A nanobody against a Sporosarcina protein arginine phosphatase

The surface that this nanobody covers on the low molecular weight protein arginine phosphatase of Sporosarcina combines a largely nonpolar helical face with neighbouring loops that mix hydrophobic and charged side chains. All structures and binding effects described here are predictions from computer models, not measurements.

Target sequence: MNICFICTGNTCRSPLAEGILKSKQLEGVSVRSAGLYATDGVLISNHSRYLLEKHGMPVTPTSRRFKDRDLAWADLILTMTVAHRDMLRIAVPNESNKILTLKEYVGAAEYDVQDPYGGNPEVYQQTFEELSDQIDVLARKLMGEQK

Starting nanobody: QVQLQESGGGLVQAGGSLRLSCAASGNTRSIFLIGWYRQAPGKERELVASILFTDITNYADSVKGRFTISRDNAKNTVYLQMNSLKPEDTAVYYCAARIVRIGSDGSITPDNATYWGQGTQVTVSS

In silico complex, binder last:
């Protein structure tokens, strides 16, 4: 199961999601992240890096733009927001079934993960906690689908 | 407001090649997707190829391996290179653009509107 998390810049939200899911070491699950408006090789937010390091989670230190190779690689594309999902579904309508928001996929009432960009450490902590909760649900769902 | 101008259509023999151009003007920074569509007489308009501003491409099965979509950001122009043309490729080819709206909070949302060019005729003779 190949999973790609998507946000705008791949510096704040999706690197957290990637590190959190990788830290669970699920058998048969490979994880990436990328951004729709990302520049390759930009350092991720110091806040996001700090939170992953604090919890002993893997860090992918630089951002990547979402490319054709990532679309082909992914079995499941989990976006941080509905806008990300809709832009991708419009662009590649035949792939729409594998493109969902993270929160939609796990059955949350609200589908968007708030962007912490420009926020203080407390805003990033709240984002980290939300992603941790949603990815705990994701991990259980993935374990049920690997049978 | 986005305006699209197609060019490069014409008559070509089967097995030949054409290159279509779609020049965008106006608020081009809001464009997130440009697509080529075609409509043959008596048929519905169908997607041929599209390119996301991140250079992710999508192709109809009928044109995969023969057509290539590409972009020159400096010229605000998207190209459709059509190789190994067949009579069934005969159609009016339309360029279309989809845009984003930016909210007061900086959020980005795809607009429902589609901006169309006027179309260019491609005719492939046997």
């Amino acid at each position: 199961m190949n999973i790609c998390f998507i946000c705008t810049g791949n510096t704040c939200r999706s690197p957290l999601a990637e590190g959190i899911l990788k830290s669970k070491q699920l058998e048969g699950v490979s994880v990436r992240s990328a951004g729709l408006y990302a520049t390759d090789g930009v350092l991720i937010s110091n806040h996001s890096r700090y939170l992953l390091e604090k919890h002993g989670m893997p860090v992918t230190p630089t951002s990547r733009r979402f490319k054709d190779r990532d679309l082909a690689w992914a079995d499941l594309i989990l976006t941080m927001t509905v806008a990300h999902r809709d832009m991708l579904r419009i662009a590649v309508p035949n792939e729409s079934n594998k493109i969902l928001t993270l929160k939609e996929y796990v059955g949350a009432a609200e589908y968007d993960v708030q962007d912490p960009y420009g926020g203080n450490p407390e805003v990033y902590q709240q984002t980290f906690e939300e992603l941790s909760d949603q990815i705990d649900v994701l991990a259980r769902k993935l374990m049920g689908e690997q049978k | 407001q986005v305006q699209l101008q197609e060019s490069g259509g014409g008559l070509v023999q089967a097995g030949g090649s054409l290159r279509l151009s779609c020049a965008a003007s106006g608020n081009t920074r809001s464009i997130f997707l440009i697509g080529w569509y075609r409509q043959a007489p008596g048929k519905e308009r169908e997607l041929v190829a599209s390119i996301l501003f991140t250079d992710i491409t999508n192709y109809a099965d009928s044109v995969k391996g023969r057509f290539t979509i590409s972009r020159d950001n400096a010229k605000n122009t998207v190209y459709l290179q059509m190789n190994s043309l067949k009579p069934e490729d005969t159609a009016v080819y339309y360029c279309a653009a989809r845009i984003v709206r930016i909210g007061s909070d900086g959020s980005i949302t795809p607009d429902n509107a589609t901006y169309w060019g006027q179309g260019t005729q491609v005719t492939v003779s046997s």

Residues are numbered sequentially along each chain, not by an antibody convention. At the outset, the binder's CDR1 and CDR3 meet the target helix bearing Ala83, Met87, Ile90 and Ala91. CDR2 reaches from that helix to the target's Leu36 and Tyr37 and the stretch from Arg65 to Asp68. Each variant makes one replacement in the binder and is compared with the parent sequence, the best design up to that point.

Variant 1. Phe53Leu is expected to weaken the complex. In CDR2, Phe53 lies against the target's Leu36, Tyr37 and Met87, whereas the leucine variant cannot be placed reliably. Leucine keeps the nonpolar character but gives up the broad ring, which may matter in this particular parent sequence.

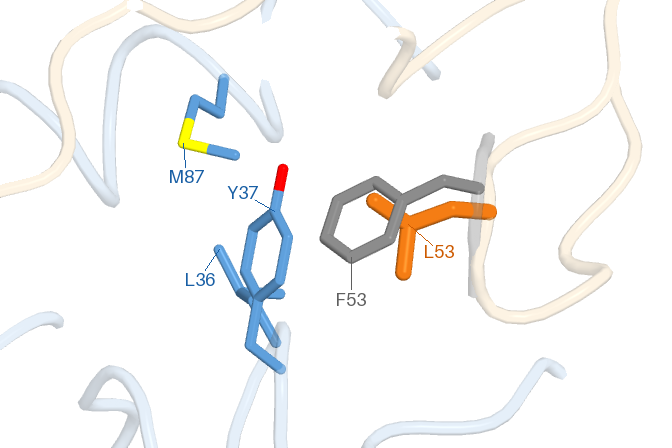
Phe53Leu beside target Leu36, Tyr37 and Met87, with the old side chain gray, the new one orange and target residues blue. These views use one predicted model apiece and draw its polar contacts as dashes; the description keeps to bonds found in a majority of the models.

Variant 2. The Ile108Met variant is predicted to perform on par with the parent sequence. This CDR3 side chain exchanges the target's Tyr37 for Thr8. Elsewhere, binder Ser50 loses its hydrogen bond to the backbone of target Ala91, and binder Asn58 and Val100 leave target Val92 and Met87. Flexible methionine seems to rearrange the contacts without net benefit, and it is not kept.

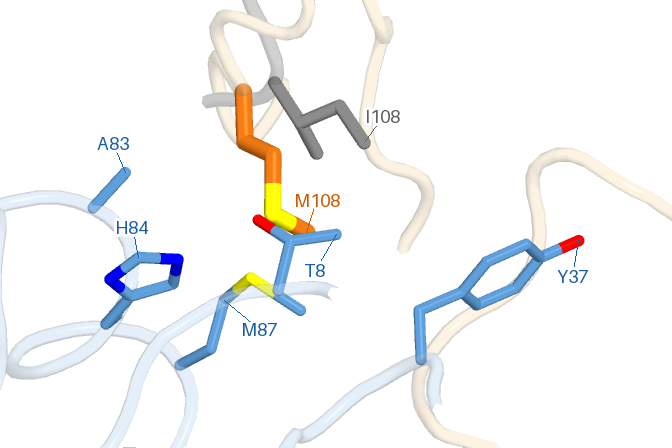
Ile108Met with target Thr8, Tyr37, Ala83, His84 and Met87.

Variant 3. The Asn58Leu variant is predicted to bind much less avidly than the parent sequence. Asn58 of CDR2 rests against the target's Val92, a neighbour that might seem to suit leucine, yet no dependable binding arrangement emerges. The amide's shape or polarity may matter, but the contacts do not explain the size of the loss.

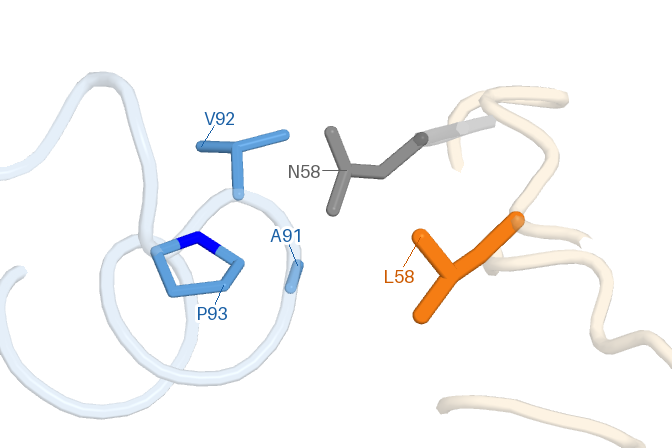
Asn58Leu with target Ala91, Val92 and Pro93.

Variant 4. Following Ile56Tyr, the complex shows severely impaired binding in the model. Ile56 of CDR2 fits against the target's Phe66, Lys67 and Asp68; with tyrosine, the binder's position becomes uncertain. A long, rigid ring probably needs more room than this stretch allows.

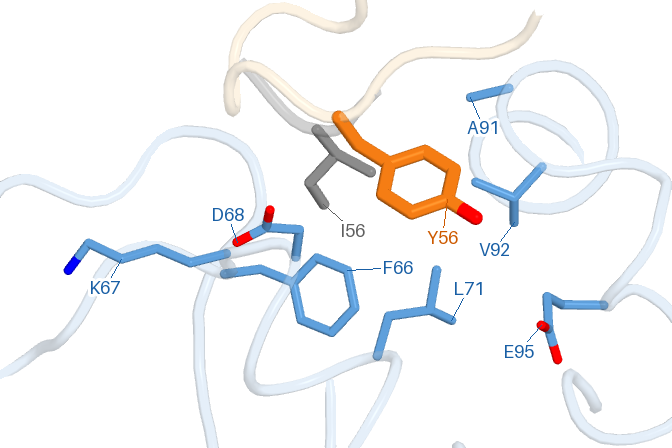
Ile56Tyr with target Phe66, Lys67, Asp68 and their neighbours.

Variant 5. What Pro110Gln produces is much weaker predicted binding. Pro110 of CDR3 sits on the target helix among Ala83, Met87 and Ile90, and the glutamine variant has no trustworthy placement. A longer side chain ending in a polar amide is plausibly a poor match for this nonpolar patch.

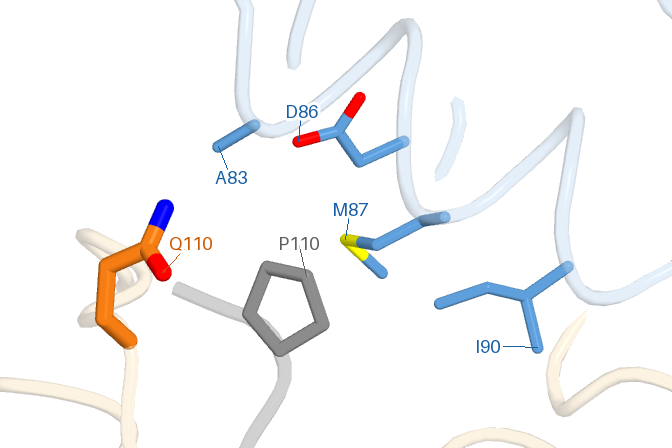
Pro110Gln, laid onto the earlier design's pose, with target Ala83, Asp86, Met87 and Ile90.

Variant 6. For Leu33Phe, the computed verdict is destabilizing for binding. Leu33 of CDR1 contacts the target's Ile90 and Ala91, and with phenylalanine the model no longer settles on a convincing complex. Both side chains are hydrophobic, so the ring's size or shape is the likely difficulty.

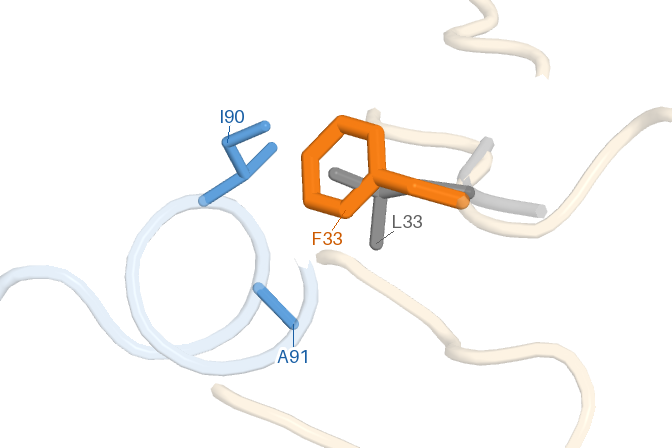
Leu33Phe with target Ile90 and Ala91.

Variant 7. Thr109Glu is expected to weaken the complex. Thr109 of CDR3 only grazes the target's Ala83, and the glutamate variant cannot be positioned with confidence. A negative charge may be unwelcome beside a helix that also carries the target's Asp86, although no such repulsion is actually seen.

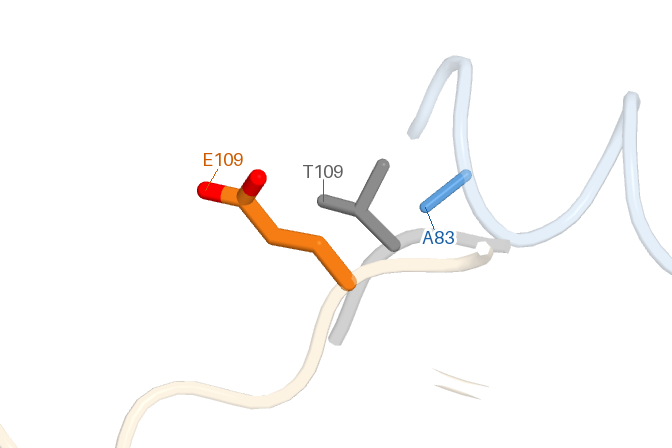
Thr109Glu, laid onto the earlier design's pose, with target Ala83.

Variant 8. Against the target, the Phe53Tyr variant is predicted to perform worse than the parent sequence. The phenylalanine's contacts with target Leu36, Tyr37 and Met87 give way to an ill-defined interface. Only a hydroxyl is added, which suggests that the site accommodates extra length or polarity poorly.

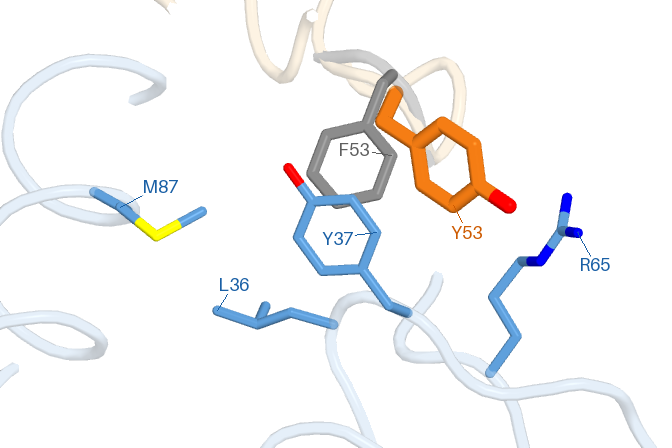
Phe53Tyr with target Leu36, Tyr37, Arg65 and Met87.

Variant 9. The Ile56Val variant is predicted to bind more avidly than the parent sequence. Valine retains the contacts with the target's Phe66, Lys67 and Asp68 while being one carbon smaller. The partners alone do not explain the gain, but the trimmed side chain may let CDR2 sit more comfortably. This variant becomes the parent sequence.

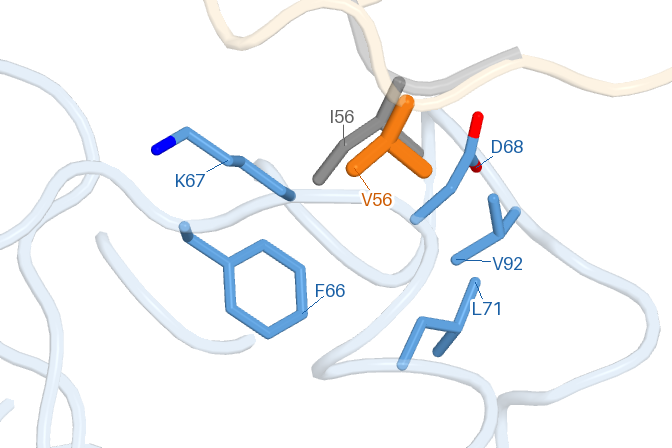
Ile56Val with target Phe66, Lys67, Asp68, Leu71 and Val92.

Variant 10. Following Ile99Thr, the modelled complex shows essentially unchanged binding. Neither residue at this CDR3 position makes lasting contact with the target. Threonine preserves the branching next to the backbone, which may be why its polarity is tolerated. Isoleucine is retained.

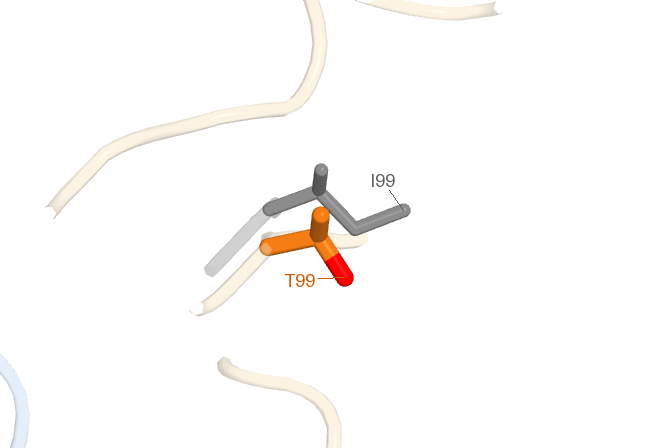
Ile99Thr, with no target residue close enough to be drawn.

Variant 11. What Ile31Asp produces is far weaker predicted binding. Ile31 of CDR1 has no steady partner on the target, yet the aspartate variant lacks a reliable binding mode. Direct contacts cannot account for this. The charge might disturb the loop that presents binder Phe32 and Leu33 to the target helix.

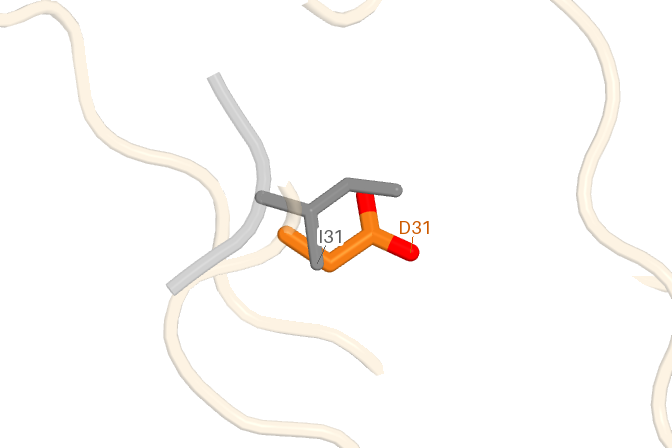
Ile31Asp, with no target residue near enough to appear.

Variant 12. Phe53Trp is computed to be destabilizing for binding. In the current parent sequence, Phe53 touches the target's Leu36 and Tyr37; tryptophan keeps only Tyr37. The larger ring wins no new partner and, like tyrosine, may be too bulky here.

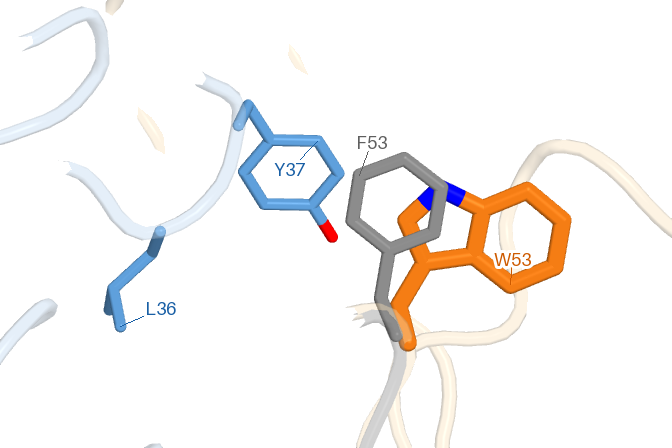
Phe53Trp with target Leu36 and Tyr37.

Variant 13. Ser50Thr is expected to weaken the complex. In this parent sequence, Ser50 of CDR2 merely brushes the target's Ala91, while threonine forms a hydrogen bond to its backbone. The contacts thus leave the loss unexplained. The added methyl group may carry a cost that the bond does not repay.

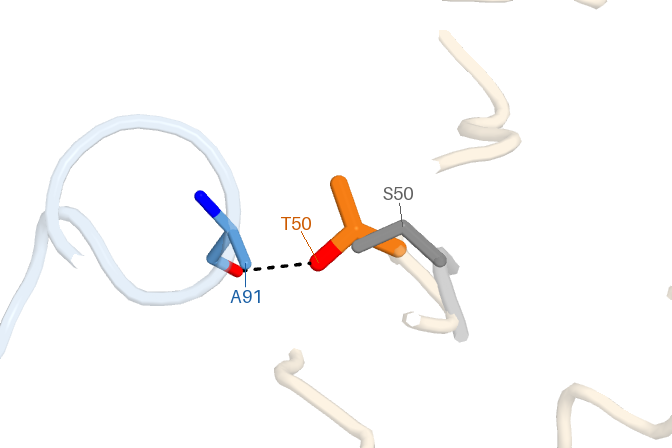
Ser50Thr with target Ala91.

Variant 14. The Val100Trp variant is predicted to perform far worse than the parent sequence. Val100 of CDR3 leans on the target's Met87, and with tryptophan no credible arrangement is found. Methionine often pairs well with aromatic rings, but binder Phe32 and Pro110 already gather around this one, and space is probably short.

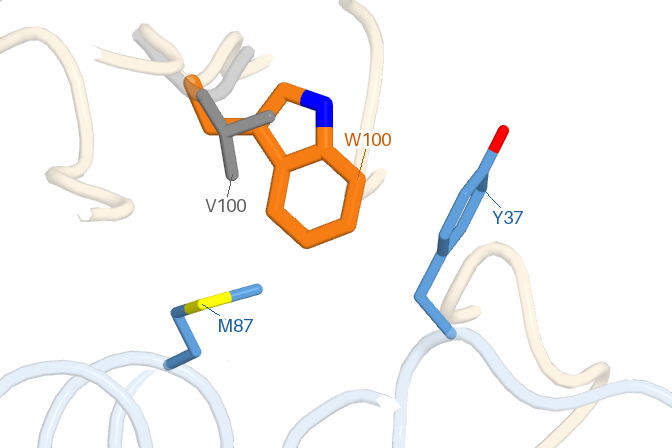
Val100Trp with target Tyr37 and Met87.

Variant 15. The Pro110Val variant is expected to bind more avidly than the parent sequence. Proline touches the target's Ala83, Met87 and Ile90; valine touches only Ala83, which binder Ile108 now also reaches. Valine remains compact and nonpolar while removing proline's backbone constraint, perhaps letting CDR3 settle better on the helix. It is carried forward alongside Val56.

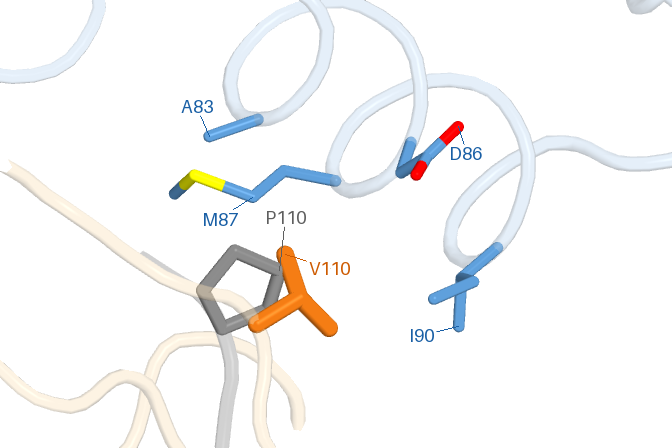
Pro110Val with target Ala83, Asp86, Met87 and Ile90.

Variant 16. Following Val110Trp, the complex shows greatly impaired binding in the model. Tryptophan leaves the target's Ala83 for Met87 and Ile90, and binder Ile102 and Ile108 gain contact with target Tyr37 and Met87, respectively. However, binder Phe32 loses Ile90 and binder Phe53 loses Met87. The large ring appears to displace established contacts as it makes its own.

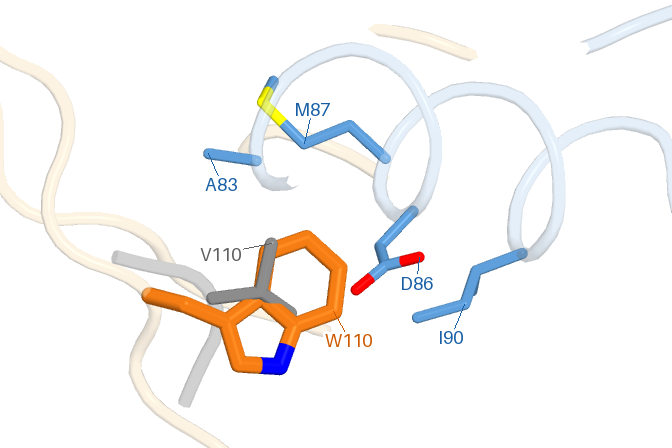
Val110Trp with target Ala83, Asp86, Met87 and Ile90.

Variant 17. What Phe53Leu produces, in the parent sequence carrying Ile56Val/Pro110Val, is much tighter predicted binding. Of the ring's target partners, Leu36, Tyr37 and Met87, leucine keeps only Tyr37. Binder Thr54 gains contact with target Phe66, and binder Arg71 no longer lies near the like-charged target Arg65. Binder Ser50 loses its hydrogen bond to target Ala91, and binder Asn58 leaves target Val92. The smaller side chain may let CDR2 shift toward Phe66 and ease the repulsion. Since the same replacement was unfavorable in variant 1, its benefit seems to depend on one or both valines. This variant becomes the parent sequence.

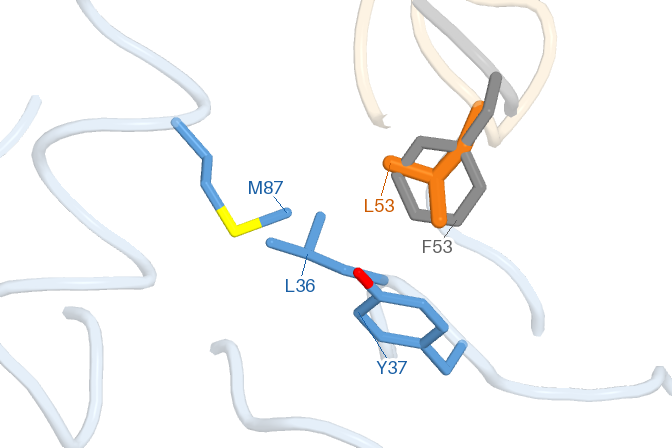
Phe53Leu with target Leu36, Tyr37 and Met87.

Variant 18. For Val56Pro, the computed verdict is strongly destabilizing for binding. Valine lies along the target's Phe66, Lys67 and Asp68, whereas proline meets target Val82 in a different binding orientation. Proline restricts the backbone and lacks an amide hydrogen, so it may distort the part of CDR2 that runs beside the target. Valine stays.

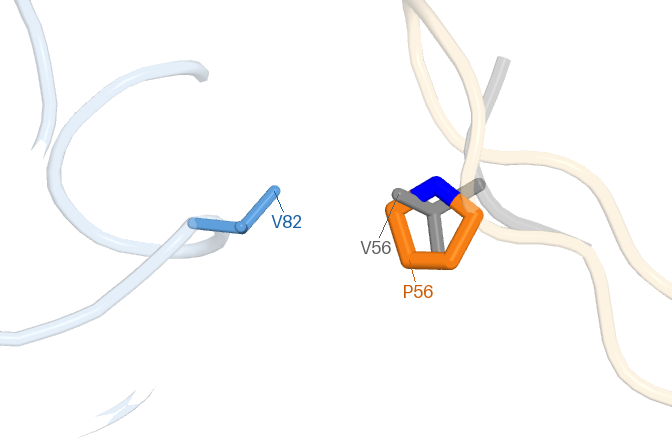
Val56Pro with target Val82, the old binder laid onto the new pose.

The best design overall is variant 17, Phe53Leu/Ile56Val/Pro110Val. It is predicted to bind far better than the starting nanobody, and its interface is modelled with confidence.

Final nanobody: QVQLQESGGGLVQAGGSLRLSCAASGNTRSIFLIGWYRQAPGKERELVASILLTDVTNYADSVKGRFTISRDNAKNTVYLQMNSLKPEDTAVYYCAARIVRIGSDGSITVDNATYWGQGTQVTVSS

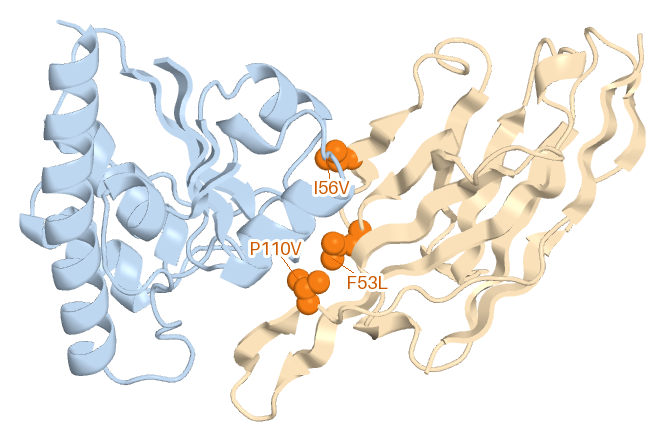
The whole final complex, with the target pale blue, the binder pale orange and the side chains that differ from the start as orange spheres.

The predictions favor a binder that covers the target helix with closely fitted, mostly nonpolar side chains. Binder Phe32, Leu33, Leu52, Arg98 and Val100 together cover target Met87, Ile90 and Ala91. Binder Ile108 and Val110 meet target Ala83, while Leu53 and Ile108 meet target Tyr37. Along the adjoining stretch, binder Val56 lies against target Phe66, Lys67 and Asp68. Binder Thr54 touches target Leu36 and makes hydrogen bonds involving backbone atoms with Arg65 and Phe66, and the backbone of binder Thr57 bonds to target Asp68.

On the binder, the models prefer compact, branched valine at 56 and 110, and leucine at 53 once those valines are present. They favor keeping Ile31, Leu33, Ser50, Asn58, Val100 and Thr109, although each was compared with just one alternative. They disfavor larger aromatic side chains at 33, 53, 56, 100 and 110, proline at 56, glutamine at 110, and the acidic replacements at 31 and 109. On this surface, predicted binding seems to follow the fit of whole loops more than the bulk or reach of any one side chain.